Side-chain changes in a nanobody directed at the thioesterase YbgC

The site on the acyl-CoA thioester hydrolase YbgC posed a mixed chemical problem. A binder had to cover a nonpolar patch of methionine, valine and isoleucine while accommodating exposed strand backbone and charged side chains close by. Burying nonpolar surface is generally favorable, but polar groups that lose their water need new partners.

Target sequence: MNDESPGFVWPIRVYYEDTDAGGVVYYANYLKFMERARSEWLRSLGFEQDLLLQQDGIIFAVRQVELGYHAPARFNDNLEVIARLSQKGRASLTFFQEVVRPSDSQLLCRGTIKIACVNMETMRPTPIPKKLLMEIPDVD

Starting nanobody sequence: QLQLVESGGGLVQAGGSLRLSCTASGSTRLMGWFRQGPGKEREFVAVIYVFGGSTYYVDSVKGRFTISRDNAKNTLYLQMNSLKSEDTAVYYCAAIDSSPDFTAYWGKGTRVTVSS

Folding the sequences together gives this model.
Amino acid sequence: MNDESPGFVWPIRVYYEDTDAGGVVYYANYLKFMERARSEWLRSLGFEQDLLLQQDGIIFAVRQVELGYHAPARFNDNLEVIARLSQKGRASLTFFQEVVRPSDSQLLCRGTIKIACVNMETMRPTPIPKKLLMEIPDVD
Amino acid sequence: QLQLVESGGGLVQAGGSLRLSCTASGSTRLMGWFRQGPGKEREFVAVIYVFGGSTYYVDSVKGRFTISRDNAKNTLYLQMNSLKSEDTAVYYCAAIDSSPDFTAYWGKGTRVTVSS
């Protein structure tokens, strides 16, 4: 619970490619929006995912997703995708994420996403590189 | 137990193209291609997230190789264009299944030979 700090926020505009024929965002695309927010969160800490792959041989892969869908997003909506770190493990990170529409203060989607650091040589979970782990905020 | 079946390997002249396929017998969350050239260690080539569709490539193949997936068929593809002799390798499909334990699986490989 973090009422004073909503976490990392990433803006998204909904384009036609994100929607079905009725102009409503496909449920799977909320996962895409949330993944973009986590990628930008990582970048804000000074780390590029492609460099982590090239230099450290790791990527982050989704291990577990639990989402609740509350209201639809539609073509041309401006959204805010929120990512707040809720658990920090040696080889995994857990985020609480929300997708909101500020224009009407509507919650569209929220949930918990657990990602694992994966060694690309073995395709198995591996400890987060220490240089990255040191930059990730601790969680109370 | 997840099974991965590769196909599409063969002999091709430099500058040519091949398309590799890999069909998975069950649900996956991450799929990728690796290769092992003569006398070399296995190296990463490309990976695709099943959710979201993000892709990553080793630098040596960027712009020439395209990884993609057909969700309905649970089939992974690697389109290889502008092939070079250094692309000669056995190409392996790999996947992480949908289980919470992140179990990894490997195919048996398909050989690609690029002649100069």
């Amino acid at each position: 619970m973090n009422d004073e700090s909503p976490g990392f926020v990433w803006p998204i505009r909904v384009y036609y490619e994100d929607t079905d024929a009725g102009g409503v965002v496909y449920y799977a695309n909320y996962l895409k929006f949330m993944e973009r927010a986590r990628s930008e969160w990582l970048r804000s800490l000074g780390f590029e995912q492609d460099l982590l792959l090239q230099q450290d041989g790791i990527i982050f892969a989704v291990r577990q997703v639990e989402l609740g869908y509350h209201a639809p997003a539609r073509f041309n909506d401006n959204l805010e995708v929120i990512a707040r770190l809720s658990q920090k493990g040696r080889a995994s990170l857990t985020f609480f994420q929300e997708v909101v529409r500020p224009s009407d203060s509507q919650l569209l989607c929220r949930g918990t996403i657990k990602i694992a650091c994966v060694n690309m040589e073995t395709m198995r979970p591996t400890p987060i590189p220490k240089k990255l782990l040191m930059e990730i905020p601790d969680v109370d | 137990q997840l099974q991965l079946v590769e196909s599409g390997g063969g002999l091709v002249q430099a500058g040519g193209s091949l398309r590799l396929s890999c069909t998975a017998s069950g649900s996956t969350r991450l799929m990728g291609w690796f290769r092992q050239g003569p006398g070399k260690e296995r190296e990463f080539v490309a990976v695709i997230y099943v959710f979201g569709g993000s892709t990553y490539y080793v630098d040596s193949v960027k712009g020439r190789f395209t990884i993609s997936r057909d969700n309905a068929k649970n089939t992974l593809y690697l389109q290889m264009n502008s092939l070079k002799s250094e692309d000669t390798a056995v190409y392996y499909c790999a996947a992480i299944d949908s289980s919470p334990d992140f179990t990894a699986y490997w195919g048996k490989g398909t050989r690609v030979t690029v002649s100069s």

All structures and binding outcomes reported here were computed, and none was measured. Residues were numbered sequentially along each chain, without an antibody numbering scheme, and belong to the binder unless marked as the target's. Each mutant was built from and compared with the working design, the best sequence up to that point.

1. G52T outperformed the starting sequence in silico and became the working design. The glycine had only grazed target K32, whereas threonine packed against target K32 and E35 and hydrogen-bonded to the glutamate. The gain probably came from placing a small hydroxyl-bearing side chain against this charged helix.

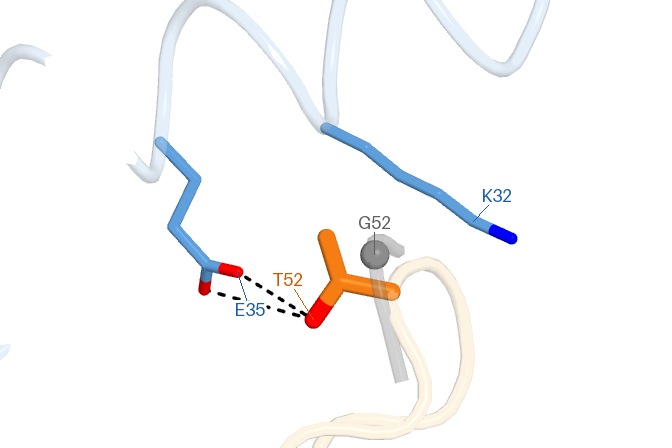
G52T beside target K32 and E35, with the old side chain gray, the new one orange and target residues blue. Dashes in these pictures mark polar contacts in a single prediction; a bond that most other predictions lack is treated as absent in the text.

2. I96L+F102E scored far below the working design and was discarded. I96 had rested on target M123, and F102 had covered target A61, R63, A116, V118 and P125. The mutant could not be placed reliably on the target, so its contacts were unknown. Disruption of this largely nonpolar packing was a plausible cause, but neither change could be blamed alone.

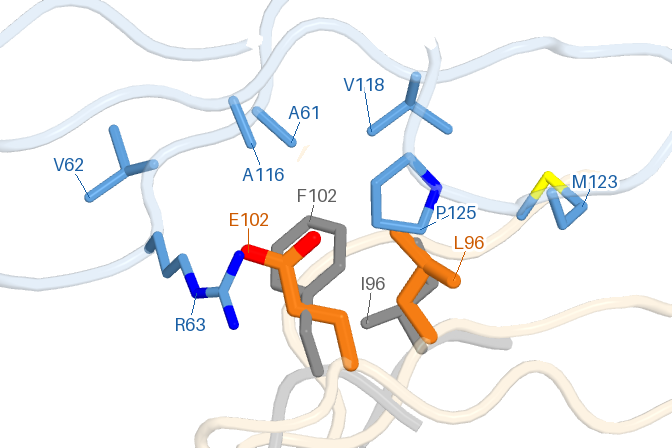
I96L+F102E with target A61, V62, R63, A116, V118, M123 and P125.

3. R29F underperformed in silico, and arginine was retained. R29 had hydrogen-bonded to the backbone of target V62 and R63 and lain against the latter, while phenylalanine only touched target V62. A ring with no hydrogen-bond donor presumably served this exposed backbone less well.

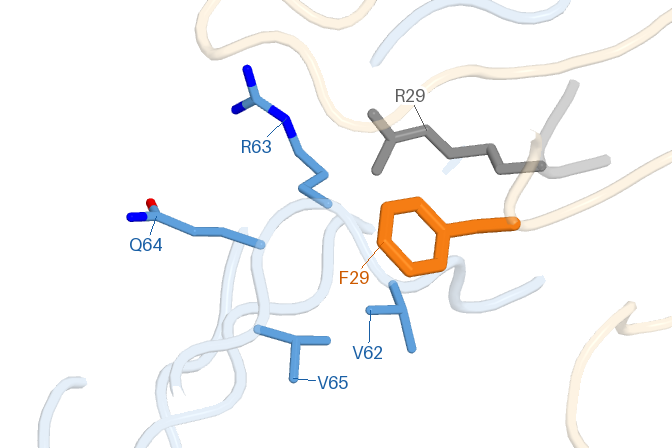
R29F with target V62, R63, Q64 and V65.

4. Y49D was expected to help greatly and was carried forward. Tyrosine had packed against target I59, F60 and A61, with a hydrogen bond to the backbone of target F60. Aspartate instead contacted target V62 and bonded to its backbone. L30 also gained target A61, and F51 gained target V62 and V65, although R29 lost its bond to target V62, and Y56 and D59 lost packing against target Q49 and Q54, respectively. The shorter side chain may have let its neighbors settle closer to the strand.

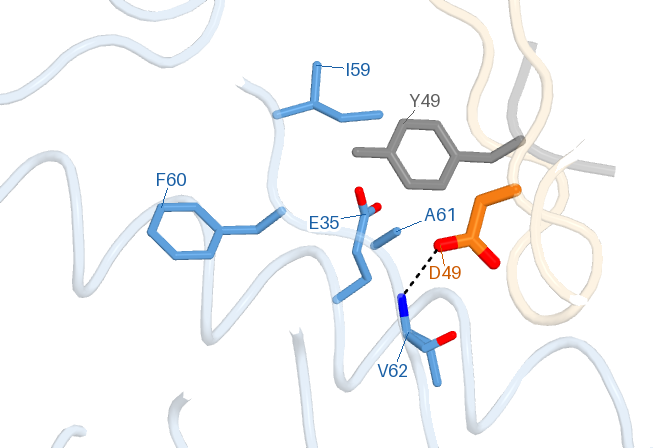
Y49D with target E35, I59, F60, A61 and V62.

5. R29Y+D49S scored above the working design, and both changes were kept. Position 29 traded its remaining backbone hydrogen bond for ring packing across target A61 and R63, while serine gave up the bond to target V62 and scarcely reached it. L30 gained target V118, and F51 gained target R63 and Q64. P100 lost its backbone bond to target R63, and F102 lost target V118. The added packing may have outweighed these losses, but the two changes were not separated.

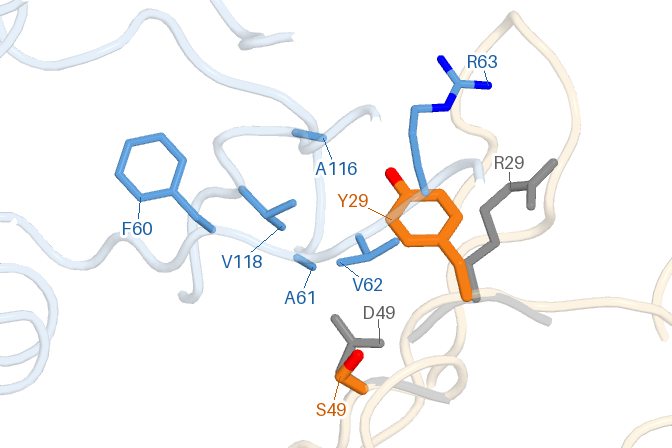
R29Y+D49S with target F60, A61, V62, R63, A116 and V118.

6. S54P underperformed by a wide margin in silico and was dropped. Serine had hydrogen-bonded to target E35, whereas proline merely lay against it. T52 also lost its bond to that glutamate, and F51 lost contact with target L31. Proline cannot donate a hydrogen bond and restricts the backbone, so it probably disturbed the surrounding loop too.

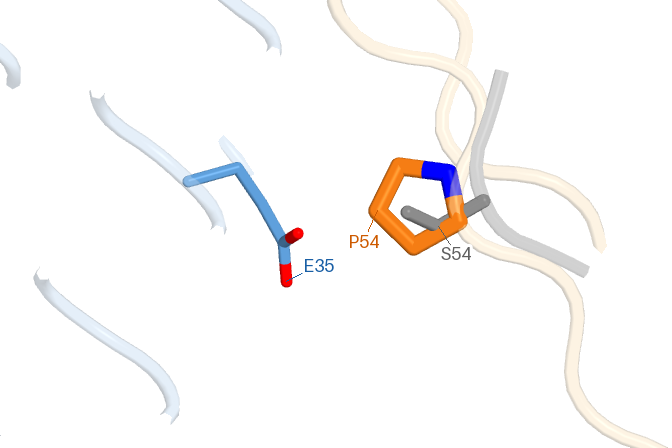
S54P with target E35.

7. L30I+S54Y was expected to hurt severely and was not kept. Isoleucine preserved contact with target V118 and M123 but exchanged target I59 for A61. Tyrosine packed against target K32 and E35 and bonded to the lysine's backbone, giving up serine's bond to the glutamate. F51 lost target Q64, and Y56 lost target L53. The missing glutamate bond echoed S54P, although the altered branching at position 30 could also have contributed.

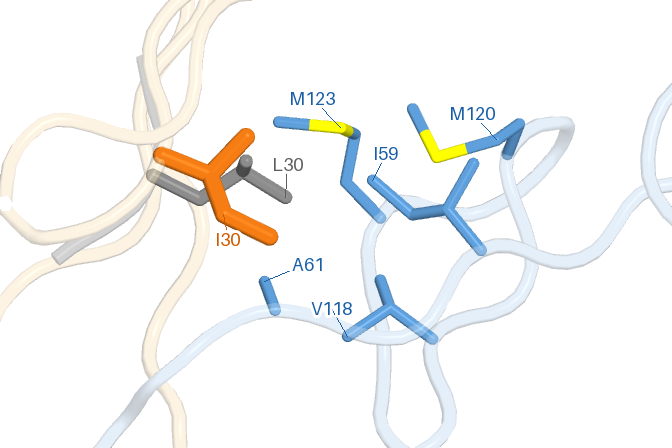
L30I with target I59, A61, V118, M120 and M123.

8. A95M scored about level with the working design, which stayed as it was. Both alanine and methionine made only marginal contact with target M123, and neighboring A94 lost its packing there. The extra nonpolar bulk apparently found no target surface to cover.

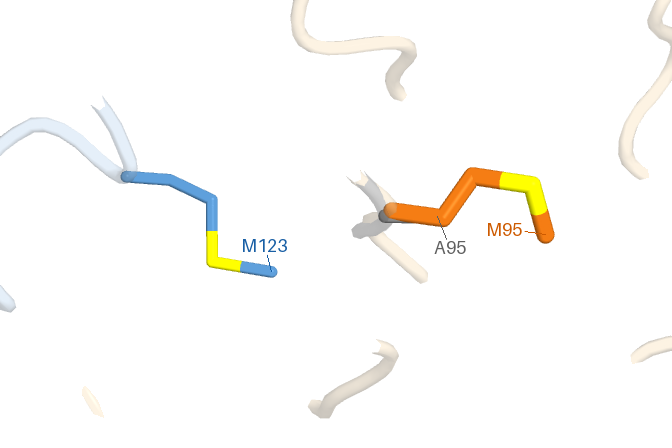
A95M with target M123.

9. S54H+S98D scored below the working design and was set aside. Histidine touched target E35 without serine's hydrogen bond, and T52 lost target L31. Position 98, previously just within reach of target R63, bonded to it through the binder backbone, and Y29 gained target A116. These gains seemed not to offset the losses at the helix, though neither change was tested alone.

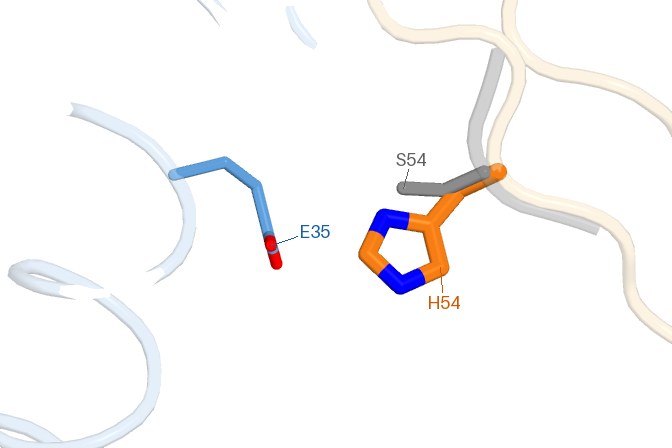
S54H with target E35.

10. A94V+S99T made no clear difference in silico and was not adopted. Valine packed against target M123 as alanine had, while W106 lost that contact. Threonine gave up the backbone bond that S99 had made to target R63. These effects were either small or canceled each other.

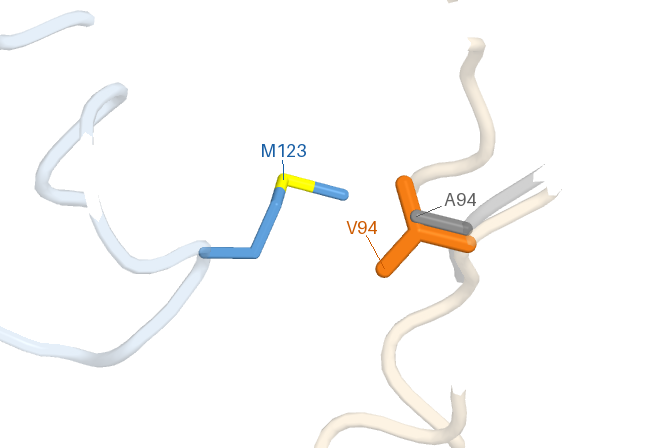
A94V with target M123.

11. L30Y+Y56E fell far below the working design in silico and was rejected. L30 had sat among target I59, V118 and M123, and Y56 against target L53 and I59. No dependable arrangement of the mutant complex was obtained. A bulky ring at position 30 could have crowded the patch, and a charge at position 56 could have suited its nonpolar neighbors poorly.

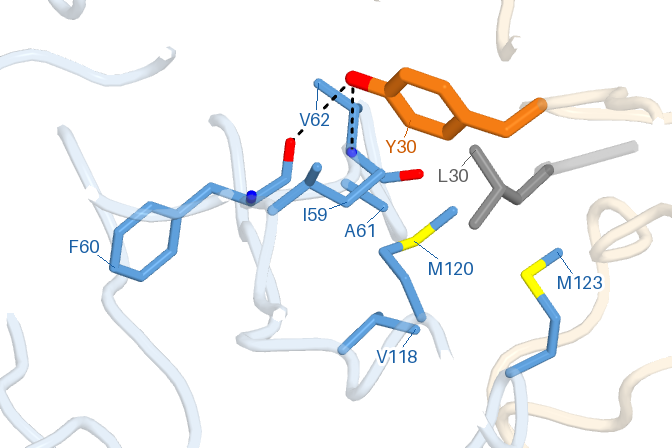
L30Y with target I59, F60, A61, V62, V118, M120 and M123.

12. A94V alone was expected neither to help nor to hurt, and alanine stayed. As in mutant 10, position 94 kept its contact with target M123 while W106 lost its own. The larger side chain appeared simply to redistribute packing around the methionine.

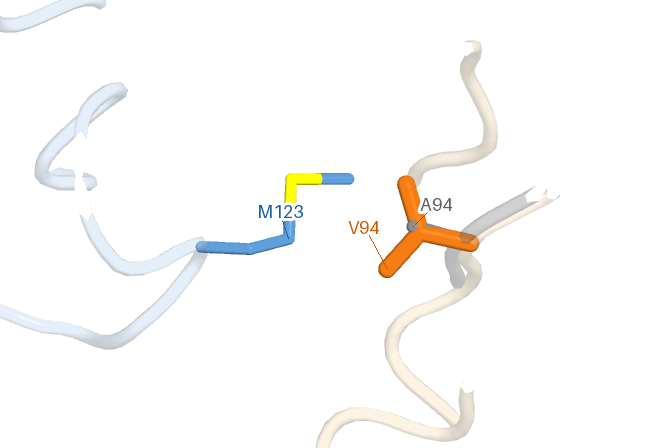
A94V beside target M123.

13. F51W performed about as well as the working design in silico and was not carried forward. Tryptophan retained phenylalanine's contacts with target L31, V62, R63 and V65, but not Q64. This surface between helix and strand seemed to accept either aromatic ring, with no reward for the larger one.

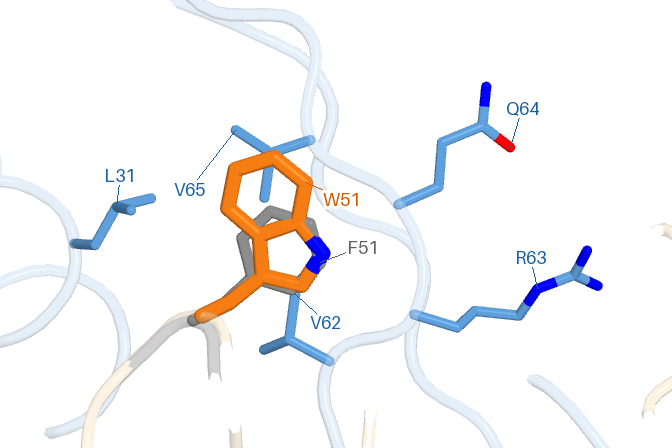
F51W with target L31, V62, R63, Q64 and V65.

14. S49D+S99G+F102D outperformed the working design in silico, and all three changes were adopted. D49 restored the packing and backbone hydrogen bond at target V62, and G99 kept serine's backbone bond to target R63. D102 lost the ring's contact with target A116, retained target R63 and P125, and formed a salt bridge with the arginine. F51 lost target R63 and Q64. The new polar pairings plausibly explained the gain, though no change was isolated. An acid at position 102 was therefore acceptable here, unlike the combination in mutant 2, which had a longer acid, I96L and a different background.

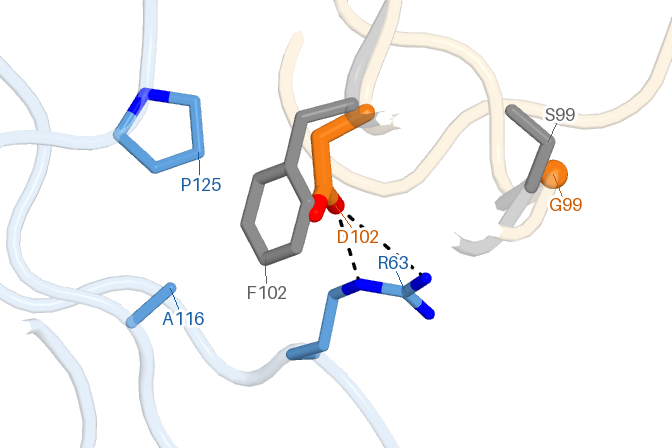
S99G+F102D with target R63, A116 and P125.

15. Y29F+S54Y+I96L was expected to hurt, so the working design stood. Phenylalanine kept tyrosine's contacts with target A61 and R63. Y54 lost the bond to target E35 and found no stable partner, while L96 kept target V118 but shifted from target M123 to P125. Binder E41 also came near target E121, a potentially repulsive pairing. Any of these differences could have contributed.

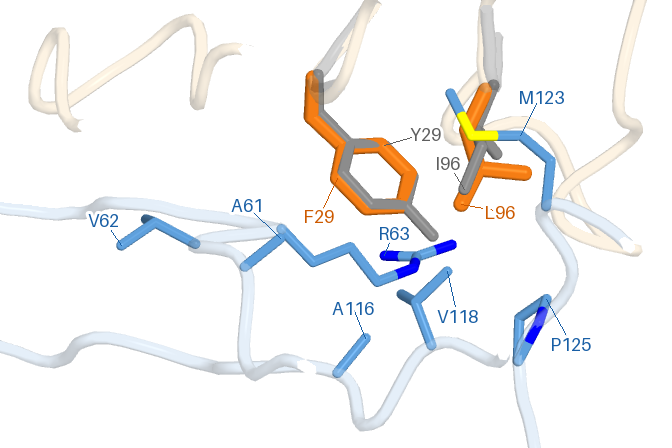
Y29F+I96L with target A61, V62, R63, A116, V118, M123 and P125.

The best design overall was mutant 14, which carried R29Y+Y49D+G52T+S99G+F102D relative to the start. It scored far above the starting nanobody, and its interface was predicted with confidence.

Final sequence: QLQLVESGGGLVQAGGSLRLSCTASGSTYLMGWFRQGPGKEREFVAVIDVFTGSTYYVDSVKGRFTISRDNAKNTLYLQMNSLKSEDTAVYYCAAIDSGPDDTAYWGKGTRVTVSS

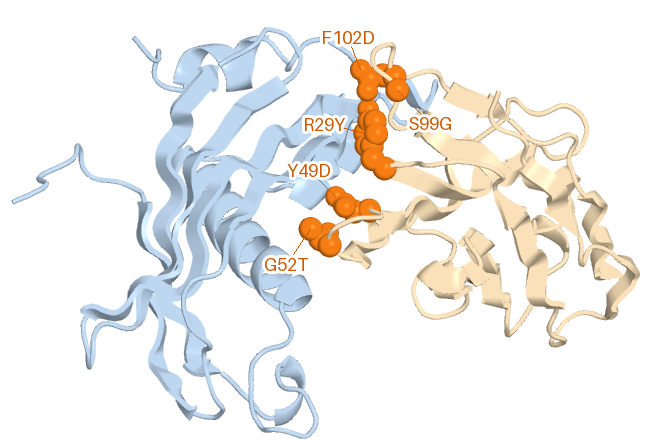
The final complex, with the target pale blue, the binder pale orange and side chains that differ from the start as orange spheres.

Overall, the predictions favored a nonpolar center bordered by short polar side chains. L30, F34, F44, V47, Y56, A94, I96, A104 and W106 together covered target L53, I59, V118, M120 and M123, although several of these binder positions were never varied. Along the target strand, the models preferred a small polar residue to tyrosine at position 49 and accepted phenylalanine or tryptophan at 51. Target R63 was met by Y29, the backbone of S98 and G99, and the charge of D102, though the changes there were favored only in combinations. At the helices, D59 bonded to target Q54, and target E35 was best served by small hydroxyl-bearing residues, T52 and S54.

The predictions argued most consistently against replacing S54, since every mutant that did so lost that position's bond to target E35 and scored lower. They also disfavored phenylalanine in place of R29 and, with less certain attribution, combinations that altered L30, Y56 or I96. Extra bulk at positions 51, 94 and 95 brought no predicted benefit.